Scientist: The target is an SDR family NAD(P)-dependent oxidoreductase from Bacteroidota: MKKITEEKKILITGITGLVGSFTARHFLKSGFQVAGLKRENGDFSLLKDIENQIVWYEGDILDILALEKSIENVNYVVHAAAIVSFAPKDRKRMFKTNVEGTINVVNLCLEKNIKKLCFVSSVAALGRKIPNEKILNHAIKINEKATWEESEFNSNYAKTKYLAEMEVWRGQAEGLDSVIVNPSLILGETDWNKTSTQLLKYVYDEHKFYPEGSLNYVDVEDVAACIYKLTTSDISNEKFILSAGQIIYKDFFEKVALRFHKKAPSTLLGKSLTGIIWRFEAVRSFFTGNTPLITKETALSSSHSFEYQNDKIKKMTNFSFKSLDQSLDRICKNLLEKYSTNKLARVE

The starting design is this minibinder: GGSSEDDEEDERILRAAKAALEAALAAFLDFRAANGGDTSSATGKALRIELFRAFTTYLRLYHWIHPDDVNNKDAFGLLKHSERVLLYD

Here is the predicted structure of the unmutated complex.
């Protein structure tokens, strides 16, 4: 009987999502037993190849009894479950899931003596403050020492992630060993209609405009690898920005267009028009509930260059990020295979 | 929108949470000042935990009761930036 096998048990909340599914694959390949929470009508499309290897529990992180049952027989927890929404109607649901759900996870980890909690946060939880005019011509560098400040530029999503981070730090103060990861924009293979993949679909559909500014990105495979490395290490009570690099939107769209064999957006959408677009998208999102293509945060980010520093994760773990080209080769190939010509007849 | 009794109870709960936060902050800062900034003792750690709990409780209750009050300093302004940093010590 092996002690290592008995200690290699992990629960991943949000396991059906982009980060959760890639994290589950990484832990399975490393010899872990992986547990997950699912709803009866959940979407398992990202787990198709490994679904039969997962120990399933019915419920979600707001169902305390289901969560307790899922945690009581594991040694580690990765908490990746979250709602991402920009619609005002979703604010309460997002607050309950992202904050109250995290309270439940933290408290049960304390009660069940979990060896390590890894919380998947976001760079959004670091907050954004527009600097005075004297530094507008230079990139604003942000590291893990950044602290939240109230501003009009923080979305409700960002607020829920910050509040959830505070609950993880509260758990740490009470004796829970934990680590926090703050990924930048996570690139990966998921539904065309979700977050970062919407940027890829925008290019695939051959839209004409690109915004000023840049994005900070990280490959979901690198996020999963960092989560594994930190969770299984002796590192505790630290947070880490997970960002591979920064690229201007024009160049990013050109790299994507090349891989899709499409025309890249060629017309600059100026600062004034970007500001108008986010306001229009906010009104549309209010009435439709759809995720806006351009948010206030996105418009303000394209007007100001923010660069998330990855020095801490590199120094403390010797981690090396994939190149953007390496990531886009995989992601774009897999999306093309999923959304080939045969998918055009699909009803959605 | 709820009844005036529900709104009054919500505000009473929020006022109590705010008072608890202010008391926990004062206790922690008084202890810190009395000990030359050193809060590493068992008492200092306990006071920091109570401040943390009071702060997260107040923030959660505030955002639940006043969900439309975005960008309002009242929810995050009860602790100065310098005081929030101390939570992580």
């Amino acid at each position: 009987m092996k002690k290592i096998t008995e200690e290699k048990k992990i629960l991943i909340t949000g396991i059906t999502g982009l980060v959760g599914s890639f994290t589950a694959r990484h832990f399975l390949k490393s010899g872990f037993q992986v547990a997950g929470l699912k709803r009866e009508n959940g979407d398992f499309s990202l787990l198709k190849d490994i679904e039969n290897q997962i120990v399933w529990y019915e419920g979600d992180i707001l169902d305390i009894l289901a969560l307790e049952k899922s945690i009581e027989n594991v040694n580690y927890v990765v908490h990746a479950a979250a709602i991402v929404s920009f619609a005002p109607k979703d604010r309460k649901r997002m607050f309950k899931t992202n904050v109250e759900g995290t309270i439940n996870v933290v408290n049960l980890c304390l009660e069940k003596n979990i060896k390590k909690l890894c919380f998947v946060s976001s760079v959004a939880a670091l907050g954004r403050k527009i600097p005075n005019e004297k530094i507008l011509n230079h990139a604003i560098k942000i590291n893990e020492k950044a602290t939240w400040e109230e501003s009009e530029f923080n979305s409700n999503y960002a607020k829920t992630k910050y509040l959830a981070e505070m609950e993880v730090w509260r758990g740490q103060a009470e004796g829970l060993d934990s680590v926090i990861v703050n990924p930048s924009l996570i690139l990966g293979e998921t539904d065309w209609n979700k977050t970062s993949t919407q940027l890829l679909k925008y290019v695939y559909d051959e839209h004409k405009f690109y915004p000023e500014g840049s994005l900070n990105y990280v490959d979901v495979e690198d996020v999963a690898a960092c989560i594994y490395k930190l969770t299984t290490s002796d590192i505790s009570n630290e947070k880490f920005i997970l960002s591979a690099g920064q690229i201007i939107y024009k160049d990013f769209f050109e790299k994507v267009a090349l891989r899709f064999h499409k025309k890249a957006p060629s017309t600059l959408l100026g600062k004034s028009l970007t500001g108008i677009i986010w306001r229009f998208e906010a009104v549309r999102s209010f009435f439709t509930g759809n995720t806006p293509l351009i948010t206030k945060e996105t418009a303000l980010s394209s007007s100001h260059s923010f660069e998330y520093q990855n020095d801490k994760i590199k120094k403390m773990t010797n981690f090396s990020f994939k190149s953007l080209d390496q990531s886009l080769d995989r992601i774009c190939k897999n999306l093309l295979e999923k959304y080939s010509t045969n998918k055009l007849a699909r009803v959605e | 929108g709820g009844s005036s009794e529900d709104d009054e109870e919500d505000e009473r709960i929020l006022r109590a949470a705010k008072a608890a936060l202010e008391a926990a902050l004062a206790a922690f800062l008084d202890f810190r000042a009395a000990n030359g900034g050193d809060t590493s003792s068992a008492t200092g750690k306990a006071l920091r935990i109570e401040l943390f709990r009071a702060f997260t409780t107040y923030l959660r209750l505030y955002h639940w009761i006043h969900p439309d009050d975005v960008n309002n300093k009242d929810a995050f302004g009860l602790l100065k930036h310098s005081e929030r940093v101390l939570l992580y010590d």

How does it sit?

Colleague: All structures and outcomes here are computed, not measured. The binder's second helix, from Ile49 to Trp64, runs across a largely helical patch of the target that includes Phe95, Leu163, Met166, Trp169 and Ala173. Binder Arg53 forms a salt bridge with target Glu174. The binder's third helix meets target Tyr162, Trp169 and the loop around Trp148. Each step changes the template, the best design so far.

Scientist: What does Phe55Ile + Asn72Val do?

Colleague: Predicted affinity decreases. Phe55, in the second helix, rests against target Met166, which the shorter isoleucine hardly reaches. In the binder's loop, Val72 loses asparagine's faint contact with target Glu150. The pose also shifts, and neither change can be singled out.

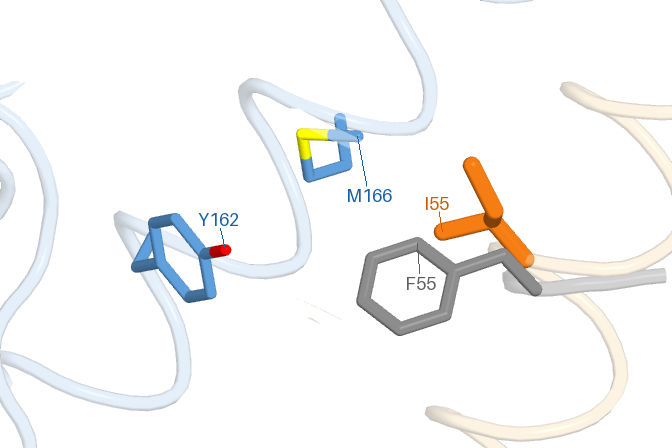
Phe55Ile near target Tyr162 and Met166, with the old side chain gray, the new one orange and target residues blue. Throughout, dashed lines are the polar contacts of just the one model drawn; a bond that most other predictions lack is treated as absent in the text.

Scientist: And Asn71Phe + Val85Asn?

Colleague: That pair is predicted to impair binding. Loop residue Asn71 only grazes target Glu150 and Glu152, whereas phenylalanine lies against Glu150, Tyr162 and Leu163. Asn85, in the third helix, newly brushes target Thr147. These added contacts don't explain the loss.

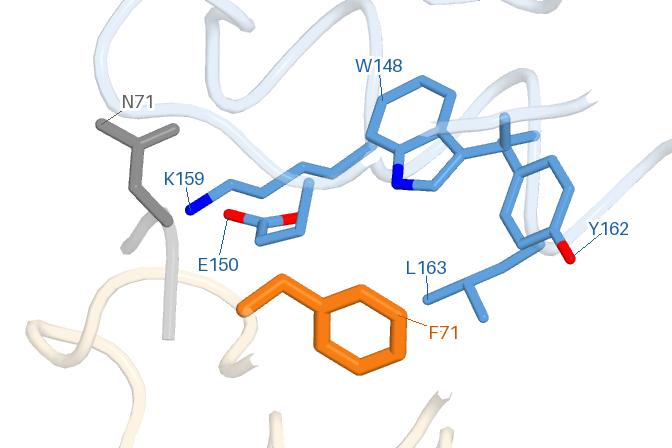
Asn71Phe among target Trp148, Glu150, Lys159, Tyr162 and Leu163, with the old binder laid onto the new pose.

Scientist: What about Asn71Leu + Leu87Ile?

Colleague: Predicted affinity increases greatly, and this becomes the template. Leu71 settles against target Glu150. In the third helix, Leu87 scarcely meets target Met166, but isoleucine engages both Met166 and Trp169. Binder Leu59 also gains target Tyr162 and Met166, though some contacts elsewhere go. A snugger nonpolar fit may be the reason, with the credit belonging to the pair.

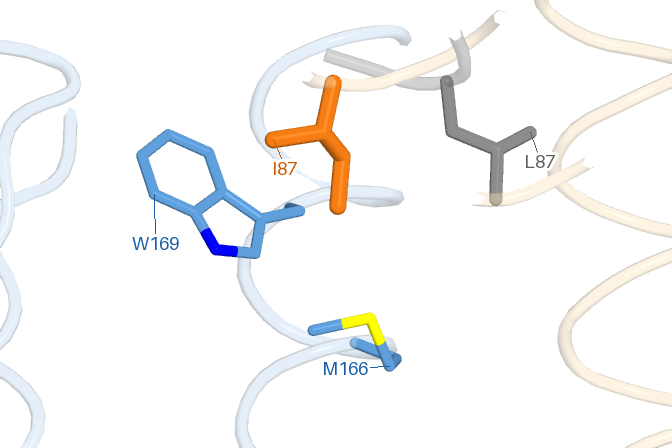
Leu87Ile beside target Met166 and Trp169.

Scientist: On that template, how does Phe55Met + Asp69His fare?

Colleague: It is predicted to impair binding severely. Met55 still touches target Met166. In the loop, histidine removes Asp69's like-charge encounter with target Glu150, but also its salt bridge to Lys159. Binder His63 loses its hydrogen bond to Glu150, and Leu59 its new contacts. Those losses plausibly outweigh the relief.

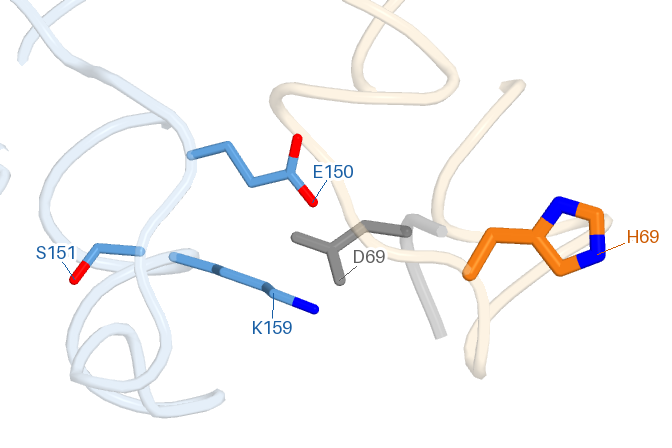
Asp69His near target Glu150, Ser151 and Lys159.

Scientist: And Leu59Ile alone, in the second helix?

Colleague: Predicted affinity decreases sharply. Leucine spans target Tyr162, Leu163 and Met166, while isoleucine misses Met166, and binder Glu83 stops leaning on Tyr162. Both side chains are nonpolar and equal in size, so shape seems to matter: isoleucine branches closer to the backbone.

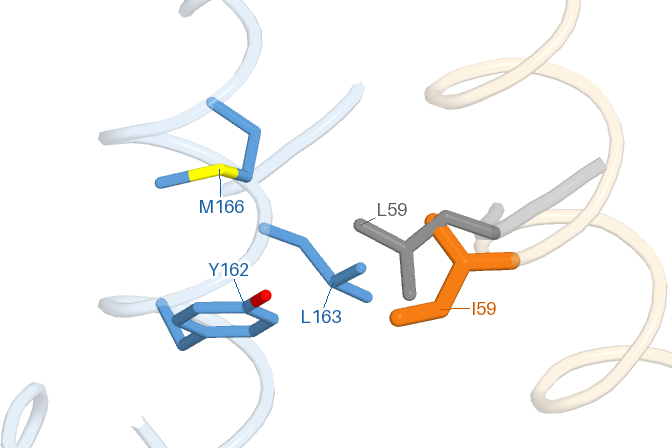
Leu59Ile against target Tyr162, Leu163 and Met166.

Scientist: What happens with Ile49Leu + Phe52Trp?

Colleague: The step is predicted to impair binding greatly. In the template's second helix, Ile49 touches target Ala173 and Glu174, and Phe52 nestles among Trp169, Arg170 and Ala173. The variant can't be placed reliably, so its contacts are unknown. Tryptophan may be too bulky, but leucine could contribute too.

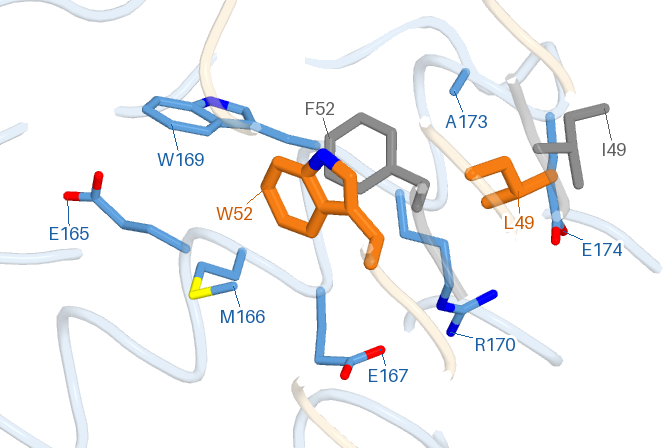
Ile49Leu + Phe52Trp near target Met166, Trp169, Arg170, Ala173 and Glu174.

Scientist: How about Glu83Leu + Ile87Trp, in the third helix?

Colleague: There is a large decrease in predicted affinity, and the pose is uncertain. Leucine cannot make Glu83's hydrogen bond to target Tyr162, and tryptophan may crowd the space Ile87 fills beside Met166 and Trp169. Either could be responsible.

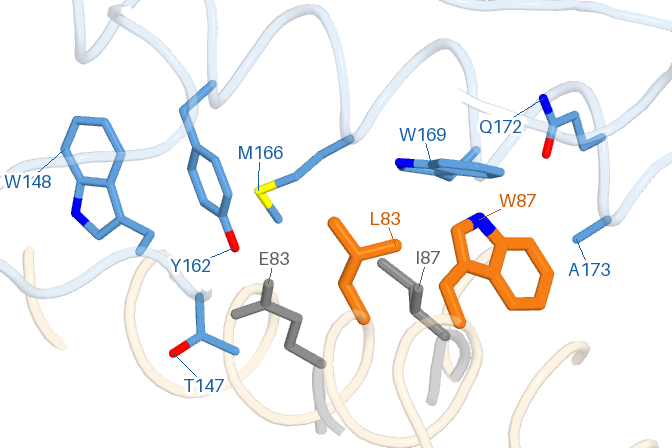
Glu83Leu + Ile87Trp near target Tyr162, Met166 and Trp169.

Scientist: And Arg48Asp + His63Tyr, in the second?

Colleague: Together they are predicted to impair binding markedly. Position 48 only skims the target around Ala173 either way. Tyr63 keeps histidine's contact with target Leu163 and hydrogen bond to Glu150, adding Phe95, Lys159 and a hydrogen bond to Trp148. However, binder Leu59 loses target Met166, and binder Arg53 nears the like-charged target Arg170. The larger ring may disturb its neighbours, though the cause is unresolved.

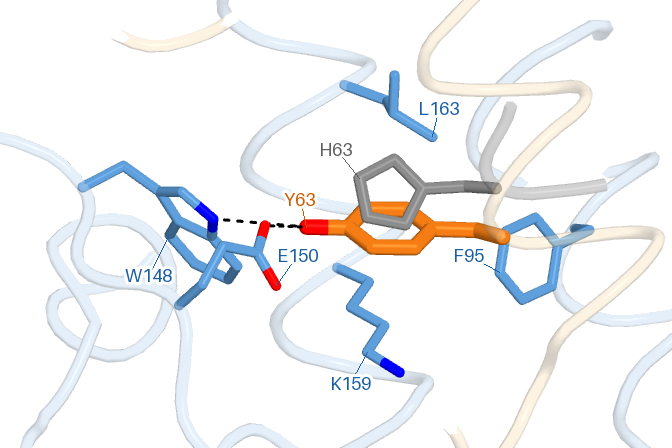
His63Tyr among target Phe95, Trp148, Glu150, Lys159 and Leu163.

Scientist: What does Lys80Arg do?

Colleague: It is predicted to improve binding, and it joins the template. From the third helix, lysine donates a hydrogen bond to the backbone of target Trp148. Arginine instead forms a salt bridge with Glu149, and binder Glu83 gains contact with target Met166. Arginine's longer reach and broad charged tip probably suit this acidic loop.

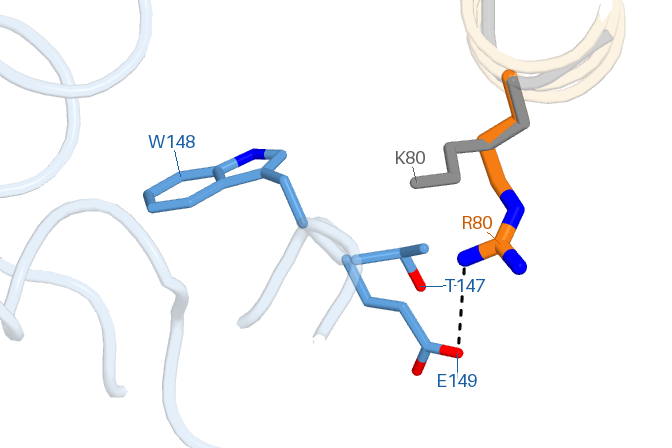
Lys80Arg beside target Thr147, Trp148 and Glu149.

Scientist: And Thr56Glu, in the second helix?

Colleague: Predicted affinity decreases steeply, and no dependable pose emerges. The compact threonine sits against target Met166 and Glu167. Glutamate would presumably force a longer, negative side chain up to another negative charge.

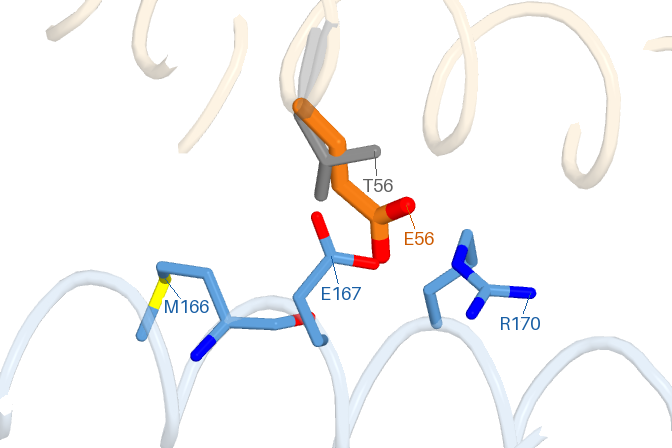
Thr56Glu near target Met166, Glu167 and Arg170, with the variant laid onto the earlier design's pose.

Scientist: What about Phe55Tyr + Pro67Tyr?

Colleague: This is predicted to impair binding substantially. Tyr55 retains target Met166. In the loop, Pro67 touches target Arg91 while its backbone hydrogen-bonds to Lys159; Tyr67 keeps the Arg91 contact but moves its backbone bond there too. The pose shifts, and binder His63 and Val70 lose their hydrogen bond and contact, respectively, with target Glu150. Proline's rigidity may help hold the loop, though the pair leaves that unproven.

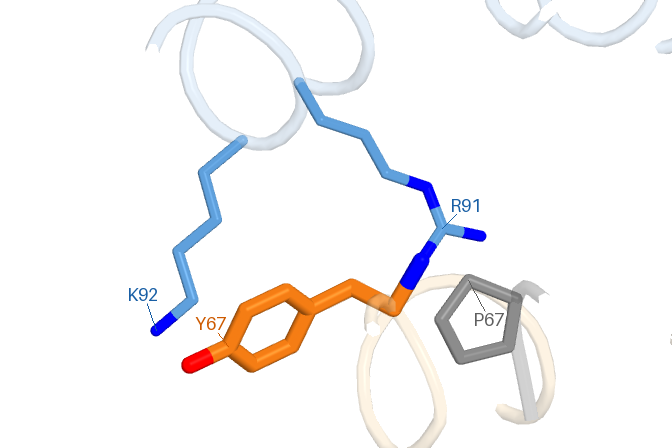
Pro67Tyr beside target Arg91 and Lys92.

Scientist: How does Phe76Val fare?

Colleague: Predicted affinity is essentially unchanged, so the template keeps phenylalanine. Both side chains reach target Glu150 from the third helix, suggesting the ring adds little here.

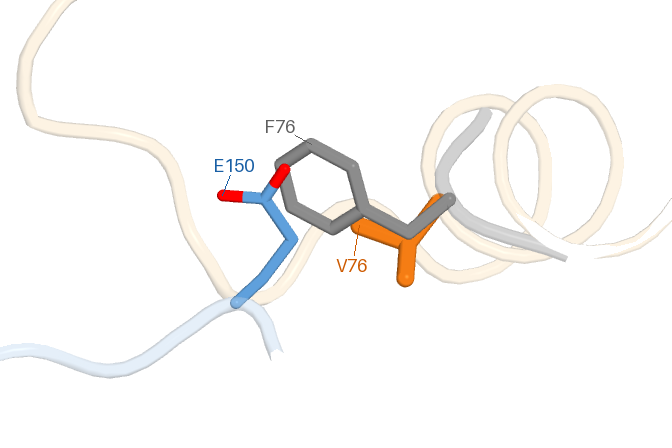
Phe76Val next to target Glu150.

Scientist: And Ile49Glu + Leu59Glu?

Colleague: A large decrease in affinity is predicted, with no trustworthy placement. Ile49 lies by target Ala173 and Glu174, where glutamate could be repelled. Replacing Leu59 would put a charge against Tyr162, Leu163 and Met166, probably at the cost of shedding water.

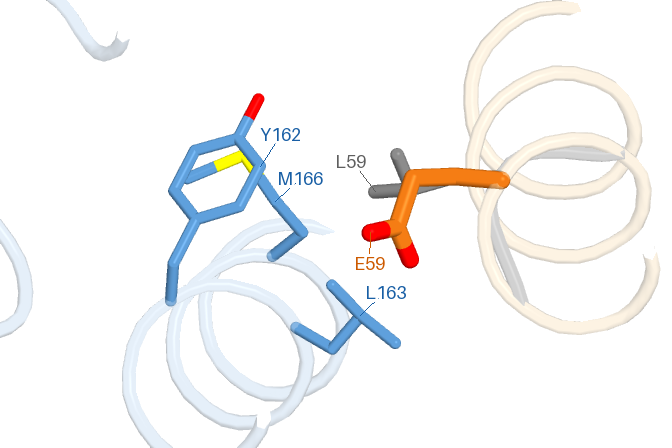
Leu59Glu near target Tyr162, Leu163 and Met166, with the variant laid onto the earlier design's pose.

Scientist: What about Ile49Lys + Ile87Leu?

Colleague: They are predicted to impair binding heavily. Lys49 keeps target Glu174, without a salt bridge, and loses Ala173. Leu87 still meets target Met166 and Trp169, but binder Tyr88 loses its hydrogen bond to the backbone of target Ala146, and binder Arg53 approaches target Arg170. Either isoleucine may help seat its helix.

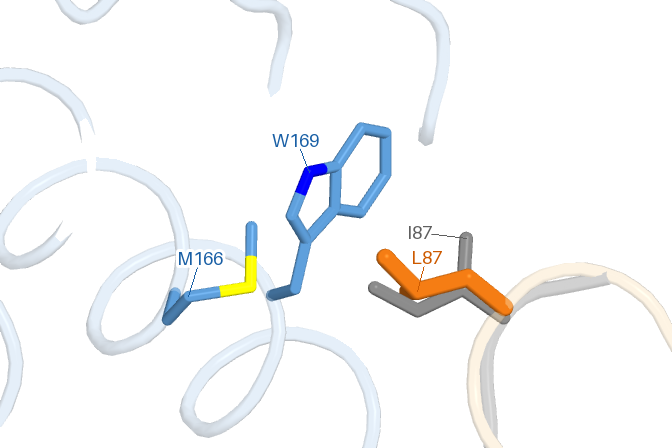
Ile87Leu beside target Met166 and Trp169.

Scientist: Which design is best overall?

Colleague: The one carrying Asn71Leu + Lys80Arg + Leu87Ile. Its predicted affinity increases greatly over the start, and its interface is modelled with confidence: GGSSEDDEEDERILRAAKAALEAALAAFLDFRAANGGDTSSATGKALRIELFRAFTTYLRLYHWIHPDDVLNKDAFGLLRHSERVLIYD

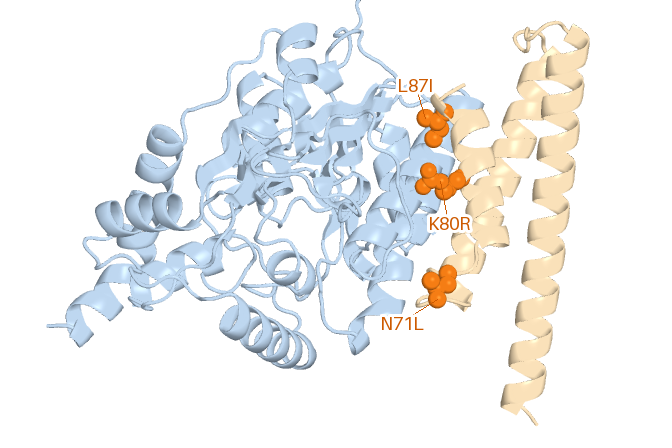
The final complex, target pale blue and binder pale orange, with side chains that differ from the start as orange spheres.

Scientist: So what does this target want from a binder?

Colleague: The predictions favor closely fitted, mostly nonpolar side chains over target Tyr162, Leu163, Met166, Trp169 and Ala173. On the binder, that means leucine at 59 and compact, uncharged threonine at 56. Ile49, Phe52, Phe55 and Ile87 complete this surface, and Leu71 meets the target's loop, though evidence for those comes only from paired changes.

Around the edge, they favor arginine at 80 for target Glu149. The best design also keeps polar links from binder Arg53 to target Glu174, His63 to Glu150, Glu83 to Tyr162, and Pro67 and Tyr88 to Lys159 and Ala146, respectively. Position 76 tolerates valine.

Avoid isoleucine at 59, glutamate at 56 and charges at 49 or 59, and be wary of larger aromatics at 52, 63, 67, 71 and 87. Extra contacts alone do not ensure better predicted binding.